Minibinder design against a Rhodobacterales tRNA deaminase

The target is tRNA(adenine(34)) deaminase from Rhodobacterales, an enzyme that converts adenosine to inosine at the tRNA wobble position.

Target sequence: MSTVTEAERSALAECIHRAREASDVDGKAGISAAVLKEGVVIAWGDNQVHLDNDITRHAEVVAMARATAALDTPDLSGCTLLSTLQPCEMCLSAMRFAGIRRVVFAATKPRVAAKYFVFPELTIEQFEGADKGAFEWVGGVLEAEVLDLYAEGDE

Starting binder, 91 residues: DDDDDDDFDVEAFTPLPAIVFIIIKEAKEKGIGLTKEEAEEFLEELREINLEAYSDDLDGSREERLKRKRKALKKLMKLFKRLVKAVFGKQ

The predicted pose of the binder on its target:
């Protein structure tokens, strides 16, 4: 399992703060993400699905769109994607289209409510295997700090 | 050095670190206004500012976090001014 850098951990902690603040405002569990390049946070993203009724605007997609705009390129090679929640299947695919090969996340799929994942039988290990190990991931980073946001959805 | 009050939402300045990053990288790659050593020094300072802005201590108050971000933003703005002068300010 790869080592999480100080910059990654600090940025993820800030994502957790953003997610908690969003949860207090909207009454729905907040999700927040960031894109990090060479130790610098390039962009932040929060879930915007309900803001514009756009089902693709997960926090990760928002962060990546802002990163590509800020860097003026669709190519996010060399970046790390950070998220308070394990990226879903859509977001894993999107990061790979963007060229991102490293993702670090807090809450893991097995520990959260089922509603956050539409493909319950797909695992991040299967994605890694299908990509022949071209990307790496580290889950469970600061997980205890966010589980209450996502586990309560035990519907 | 008369820094104004905390009216700014520091989270709204998400683009500035990316702008600084791009200027450093372009100047380094094209050899414009900076030596490779100077570019690496600017980049390392930017990394330090990024780490100062965000703490992995989740028990800190919101006010303490905002104060930290404001300090980092001031440093980032000073870095940006120095960078612009170094790369573009030969007049």
């Amino acid at each position: 399992m790869s080592t999480v850098t100080e910059a990654e951990r600090s940025a993820l902690a800030e994502c957790i703060h953003r997610a908690r603040e969003a949860s207090d405002v909207d009454g729905k569990a907040g999700i927040s993400a960031a894109v990090l390049k060479e130790g610098v946070v390039i962009a932040w993203g929060d879930n915007q699905v309900h803001l514009d009724n756009d089902i693709t605007r997960h926090a990760e997609v928002v962060a990546m769109a802002r990163a590509t705009a800020a860097l003026d390129t669709p190519d996010l090679s060399g970046c790390t994607l950070l998220s308070t929640l394990q990226p879903c299947e859509m977001c894993l695919s999107a990061m790979r289209f963007a060229g991102i090969r490293r993702v670090v996340f807090a809450a893991t799929k097995p520990r959260v409510a089922a509603k956050y994942f539409v493909f319950p039988e797909l695992t991040i290990e299967q994605f890694e295997g299908a990509d022949k190990g071209a990307f790496e991931w580290v889950g469970g980073v600061l997980e205890a700090e966010v589980l209450d946001l996502y586990a309560e959805g035990d519907e | 050095d008369d820094d104004d009050d905390d009216d700014f939402d520091v989270e709204a300045f998400t683009p500035l670190p990316a702008i600084v990053f791009i200027i450093i990288k372009e100047a380094k790659e094209k050899g414009i206004g900076l030596t490779k050593e100077e570019a690496e020094e600017f980049l390392e300072e930017l990394r330090e500012i990024n780490l100062e802005a965000y703490s992995d201590d989740l028990d800190g108050s919101r006010e303490e976090r905002l104060k930290r971000k404001r300090k980092a933003l001031k440093k980032l703005m000073k870095l940006f001014k120095r960078l612009v002068k170094a790369v573009f300010g030969k007049q």

The site spans a target helix carrying E6, A13, E14, H17 and E21, and a hairpin running from K37 to W44, with L71, L142 and E145 at its edges. The binder meets it with three helices and the loop between helices 2 and 3. All structures and binding outcomes here are predicted, and none is measured.

Each round makes several swaps in the parent, the best design up to that point. A variant replaces the parent only if it fares better.

Round 1. Predicted binding after K25I+L43F+L58F+R65Q: reduced. F58 keeps the leucine's neighbours, but I25 and Q65 cannot form salt bridges to target E38 and E21, although Q65 hydrogen bonds to target H17. F43 makes no lasting contact. Binder R47 also loses its salt bridge, and binder N50 its bonds to the hairpin backbone. The lost polar contacts are the likely cost.

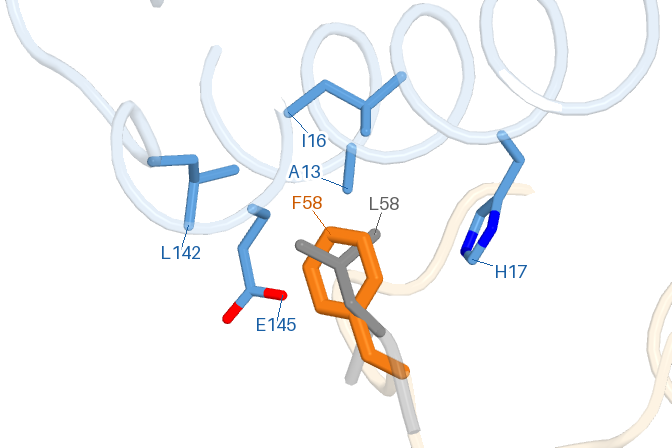
L58F beside target A13, I16, H17, L142 and E145, with the old side chain gray, the new one orange and target residues blue. Here and below, any dashes link polar atoms that lie close in one sampled model; only those that persist from model to model count as bonds in the text.

Round 2. N50T+L51Q+L58R, compared with the parent, gives looser predicted binding. The loop residue L58 lies in a partly hydrophobic patch formed by target A13, I16, H17, L142 and E145. R58 pairs with E145 but leaves the rest, probably a poor trade. The shorter T50 loses the hydrogen bonds to the backbone of target G39 and V41, and Q51 loses touch with target E6.

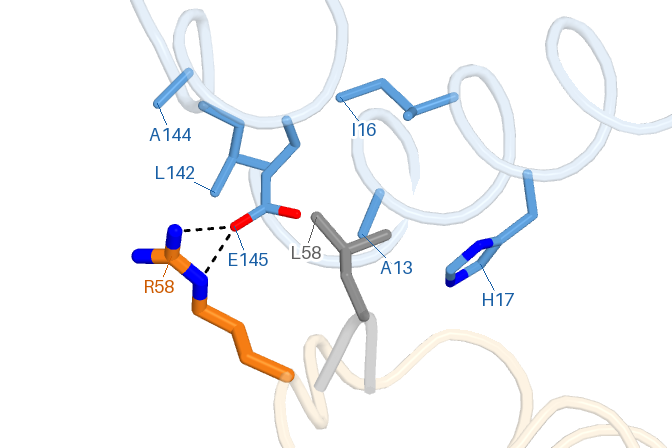
L58R with target A13, I16, H17, L142 and E145.

Round 3. Against the parent, F21R+K25V+L46F+R65E is predicted to be far worse. The variant cannot be placed reliably on the target, so only the old contacts offer clues. The swaps remove the ring lying against target K37, E38 and I42, take away the charge paired with E38, and put an acid opposite target E21. Any of these could hurt.

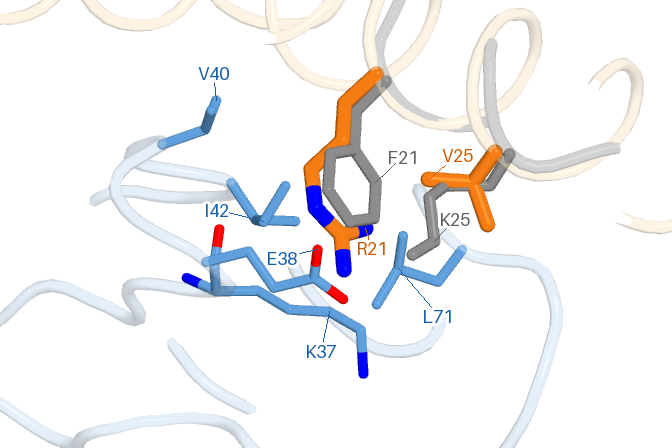
F21R+K25V overlaid on the parent's pose, near target K37, E38 and I42.

Round 4. With F21N+R62Y built in, the target is expected to find the binder a much looser partner. Its position is again uncertain. A small, polar asparagine is unlikely to cover target I42 as phenylalanine does, and tyrosine cannot reproduce the salt bridge from binder R62 to target E21.

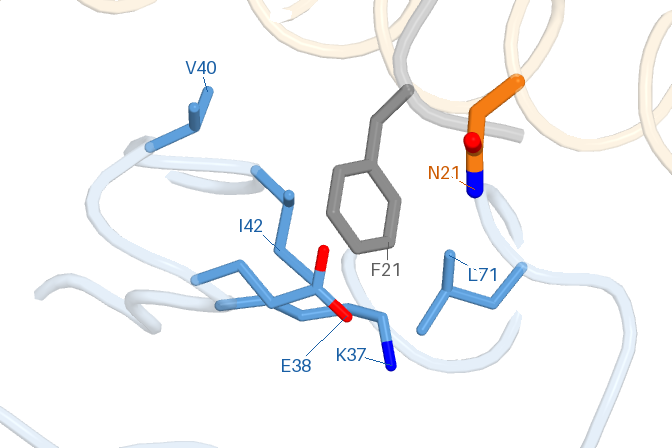
F21N with target K37, E38, V40, I42 and L71.

Round 5. The change is R47K+R62K+K69R, and the modelled hold on the target is looser. Every charge is conserved, yet K47 loses the salt bridge and backbone hydrogen bond to target E38, and K62 only grazes target E21. R69 keeps the pairing with target E14. Lysine's shorter reach and single charged tip may explain why it does not stand in for arginine here.

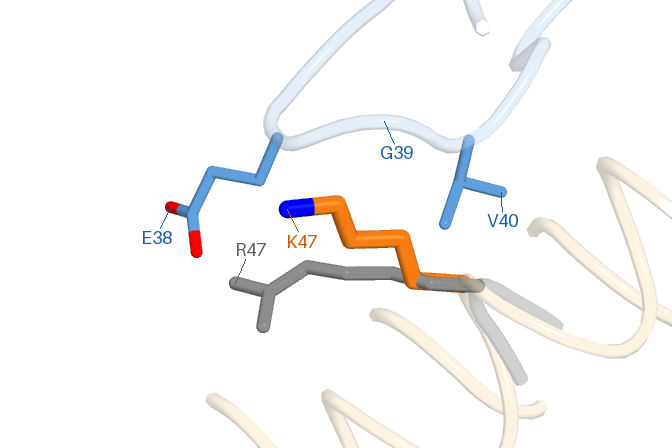
R47K with target E38, G39 and V40.

Round 6. Predicted binding after F21K+L43H+D57Q: sharply reduced. No dependable complex emerges. Binder L43 and D57 only brush the target in the parent, so suspicion falls mainly on losing the aromatic ring at 21, as in rounds 3 and 4.

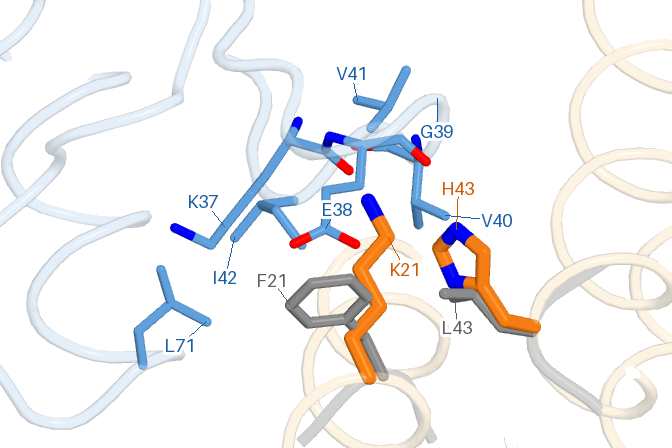
F21K+L43H overlaid on the parent's pose, along target K37 to I42 and L71.

Round 7. L58Q+R65S produces much looser predicted binding than the parent. Q58 hydrogen bonds to the backbone of target A13 but gives up I16, H17 and L142. S65 still touches target H17 but has no salt bridge to E21, and binder Y54 slips off target S10. A new hydrogen bond apparently cannot repay the lost hydrophobic contact and charge pair.

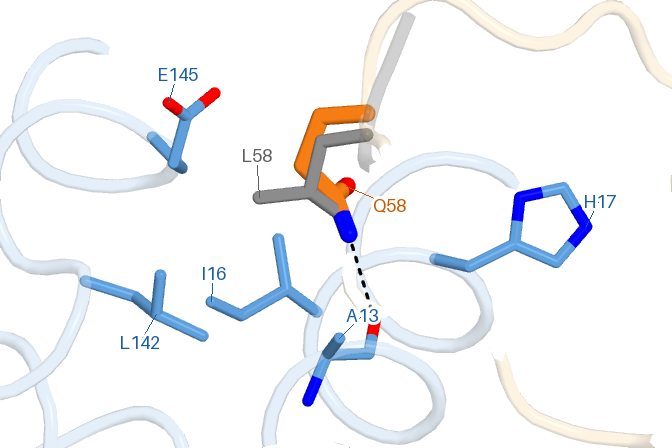
L58Q with target A13, I16, H17, L142 and E145.

Round 8. Against the parent, T14V+P17A+F21Y is predicted to be better. Y21 keeps a ring against target K37 and E38, adds a hydrogen bond to E38, and trades I42 for L71. V14 replaces a hydroxyl with a methyl and rests on target V41, I42 and W44, a surface that should suit it. A17 touches the target as lightly as the proline, though it may steady helix 1. The credit cannot be divided, and all three swaps carry forward.

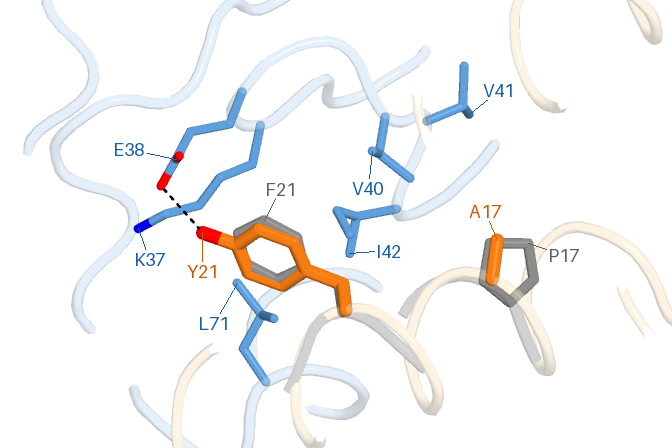
F21Y+P17A with target K37, E38, V40, V41, I42 and L71.

Round 9. With E11A+Y21K+K25N+R62H built in, the target is expected to find the binder a far looser partner. The model cannot settle on a placement. Besides the ring at 21, the swaps remove the parent's salt bridges from binder E11 to target R18, binder K25 to target E38, and binder R62 to target E21.

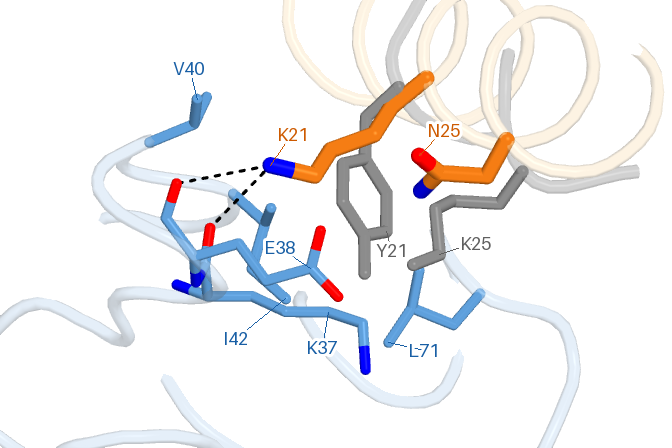
Y21K+K25N with target K37, E38, I42 and L71.

Round 10. The change is E11A+V14A+D56G+D59P, and the modelled hold is looser. A11 and G56 lose the salt bridges to target R18 and R9. A14 hardly reaches the hydrophobic patch that valine covers, and P59 adds only a glancing contact with target H17. Trimming these side chains seems to remove useful contact with little in return.

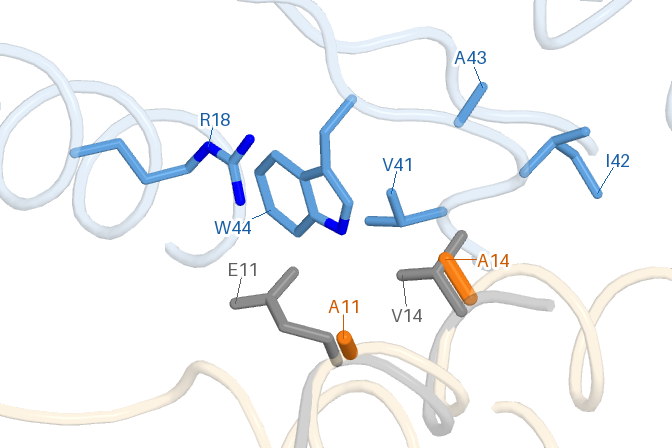
V14A+E11A with target R18, V41, I42 and W44.

Round 11. Predicted binding after I22K+R47A: improved. In this parent R47 no longer pairs with target E38 and only rests against G39, a contact that alanine keeps. K22 stays against target L71, presumably through its hydrocarbon stem, while offering a charge better suited to an exposed edge. Binder Y21 gains target I42, and binder L51 loses target A7. These small shifts do not fully explain the gain. Both swaps carry forward.

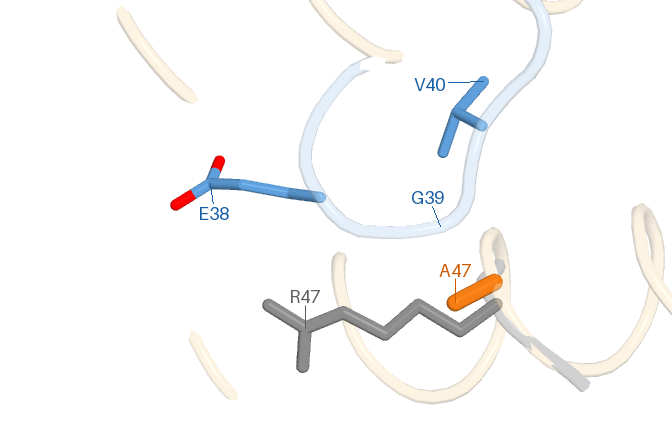
R47A with target E38, G39 and V40.

Round 12. L43Q+L51A+R65H gives much looser predicted binding than the parent. Q43 gains a hydrogen bond to the backbone of target E38, but A51 no longer reaches target E6, and H65 keeps target H17 without the salt bridge to E21. Binder A47 and L58 also lose target G39 and L142. As in rounds 1 and 7, touching H17 seems insufficient at position 65.

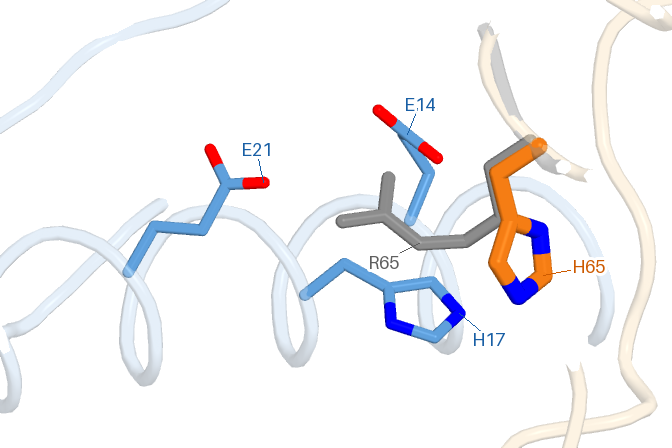
R65H with target E14, H17 and E21.

Round 13. Against the parent, D1N+D57T+G60L+K69I is predicted to be better. Where D57 only skims target H17, T57 hydrogen bonds to it, with the backbone taking part too. This is the most plausible source of the gain, since N1 and L60 have no lasting target contact and I69 gives up the salt bridge to target E14. Binder L43 settles against target E38, while binder Y54 and L58 lose target V41 and H17. All four swaps carry forward.

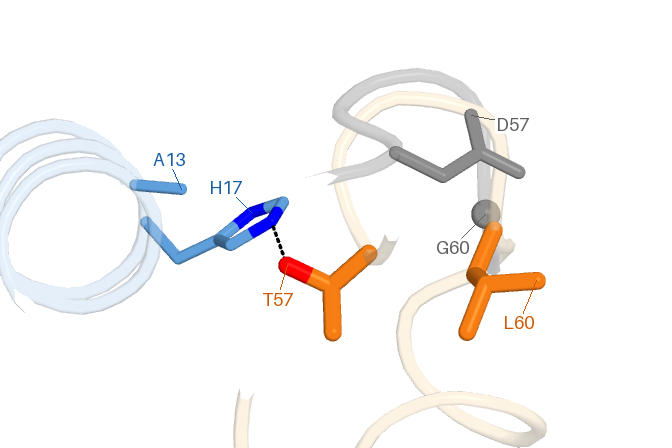
D57T+G60L with target A13 and H17.

Round 14. With K22R+A47Y+N50F+I69H built in, the target is expected to find the binder a much looser partner. No trustworthy pose results. In the parent, binder A47 and N50 sit against target G39 and V40, where large rings may not fit. K22 by now pairs with target D72, and whether arginine could do the same is unresolved.

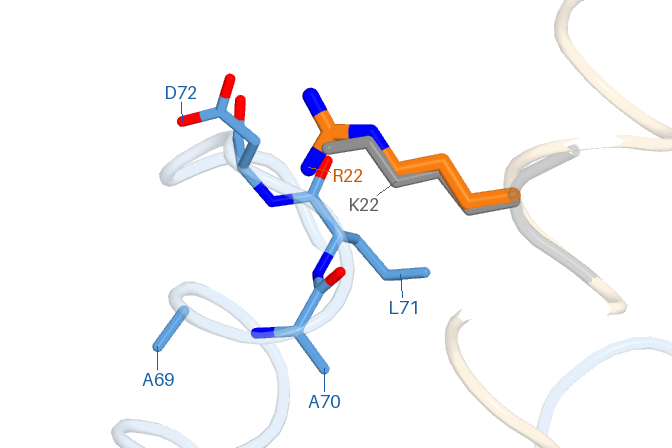
K22R overlaid on the parent's pose, near target A70, L71 and D72.

Round 15. The change is E11A+A47E+N50V+T57D, and the modelled hold is far looser. The binder's placement is unreliable. The swaps remove the salt bridge to target R18, undo the threonine that bonds to target H17, and put an acid near target E38, where repulsion is plausible.

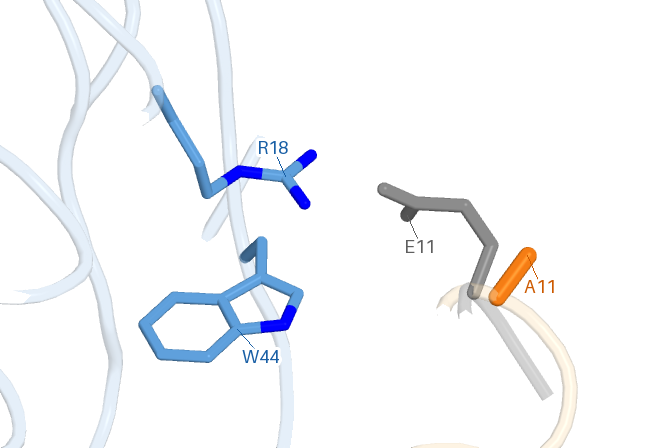
E11A overlaid on the parent's pose, near target R18 and W44.

Round 16. Predicted binding after E11A+S55G: greatly reduced. A11 loses target R18, while G55 gives up only a faint contact with target E6. Binder T57 also loses a hydrogen bond to target H17, which suggests that glycine loosens the loop. That might explain why the drop is larger than in round 10, which also contains E11A but has a different parent.

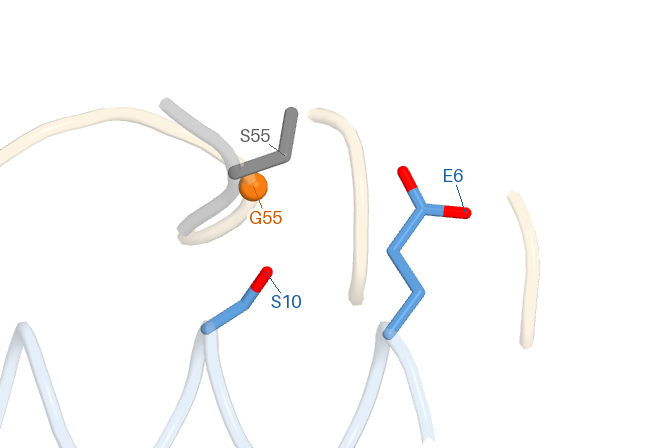
S55G with target E6 and S10.

Round 17. A18F+K22Q+S55D+T57D produces far looser predicted binding than the parent. With no credible pose, the reasons are inferred from the old contacts. Binder A18 lies against target I42 and may leave no room for a ring, Q22 has no charge for target D72, and D57 again replaces the threonine at target H17.

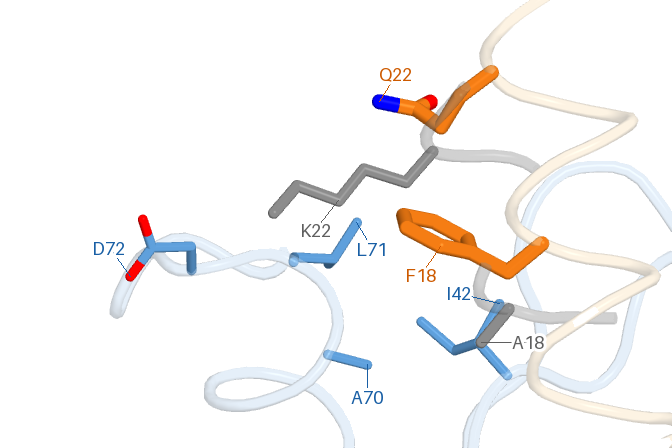
A18F+K22Q with target I42, L71 and D72.

Round 18. Against the parent, K22H+R65A is predicted to be far worse. The model finds no convincing arrangement. In the parent, R65 bridges target E14 and E21 while lying against H17, a role alanine cannot fill. Histidine at 22, shorter and mostly neutral, is probably a poor partner for target D72.

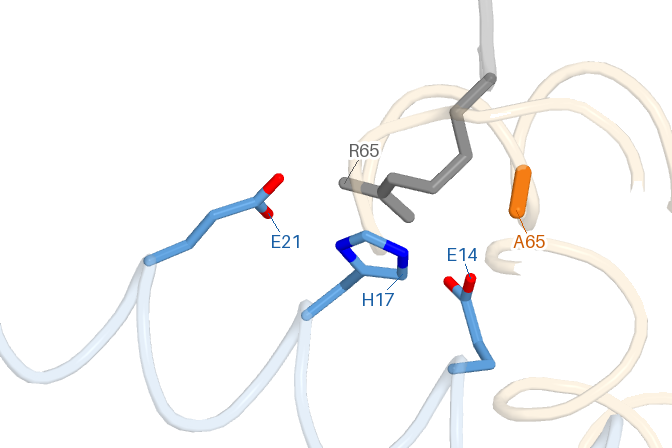
R65A overlaid on the parent's pose, near target E14, H17 and E21.

The best design overall comes from round 13 and carries D1N+T14V+P17A+F21Y+I22K+R47A+D57T+G60L+K69I. It is predicted to bind far better than the start, with a confidently modelled interface.

Final binder: NDDDDDDFDVEAFVPLAAIVYKIIKEAKEKGIGLTKEEAEEFLEELAEINLEAYSDTLDLSREERLKRIRKALKKLMKLFKRLVKAVFGKQ

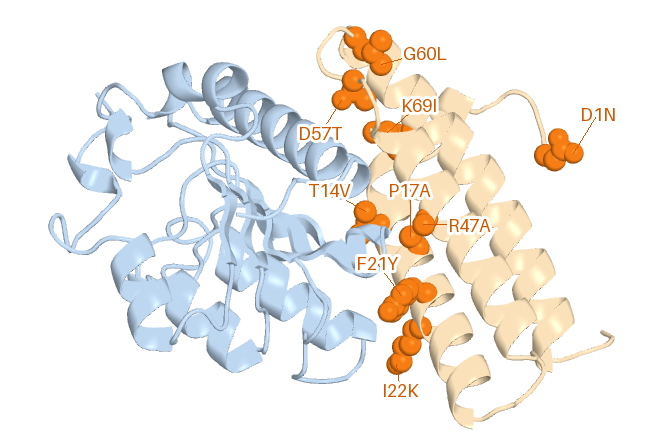
The final complex, with the target pale blue, the binder pale orange and side chains that differ from the start as orange spheres.

Because swaps always come in groups, the preferences for this target are inferences. Along the target's hairpin, the predictions favor an aromatic residue at binder position 21, with tyrosine able to cover I42 and L71 while hydrogen bonding to E38. They favor valine at binder 14 against target V41 to W44, and small residues at binder 18 and 47. Binder L46 and N50 rest on target V40.

Along the target's helix, the predictions favor leucine at binder 51 beside E6, leucine at 58 near A13 and L142, and threonine at 57 for hydrogen bonding to H17. Binder Y54 lies against target S10, E14 and W44 but is never varied. The favored charges are arginines at binder 62 and 65 facing target E21, lysines at binder 22 and 25 facing target D72 and E38, and glutamate at binder 11 facing target R18. The starting salt bridges from binder 47 and 69 appear dispensable.

The predictions argue against non-aromatic residues at binder 21, polar or charged ones at 58, and any of the tested replacements for R62 or R65. Bulky rings at binder 18, 47 or 50, and glycine or aspartate at 55, appear only in variants predicted to bind much worse.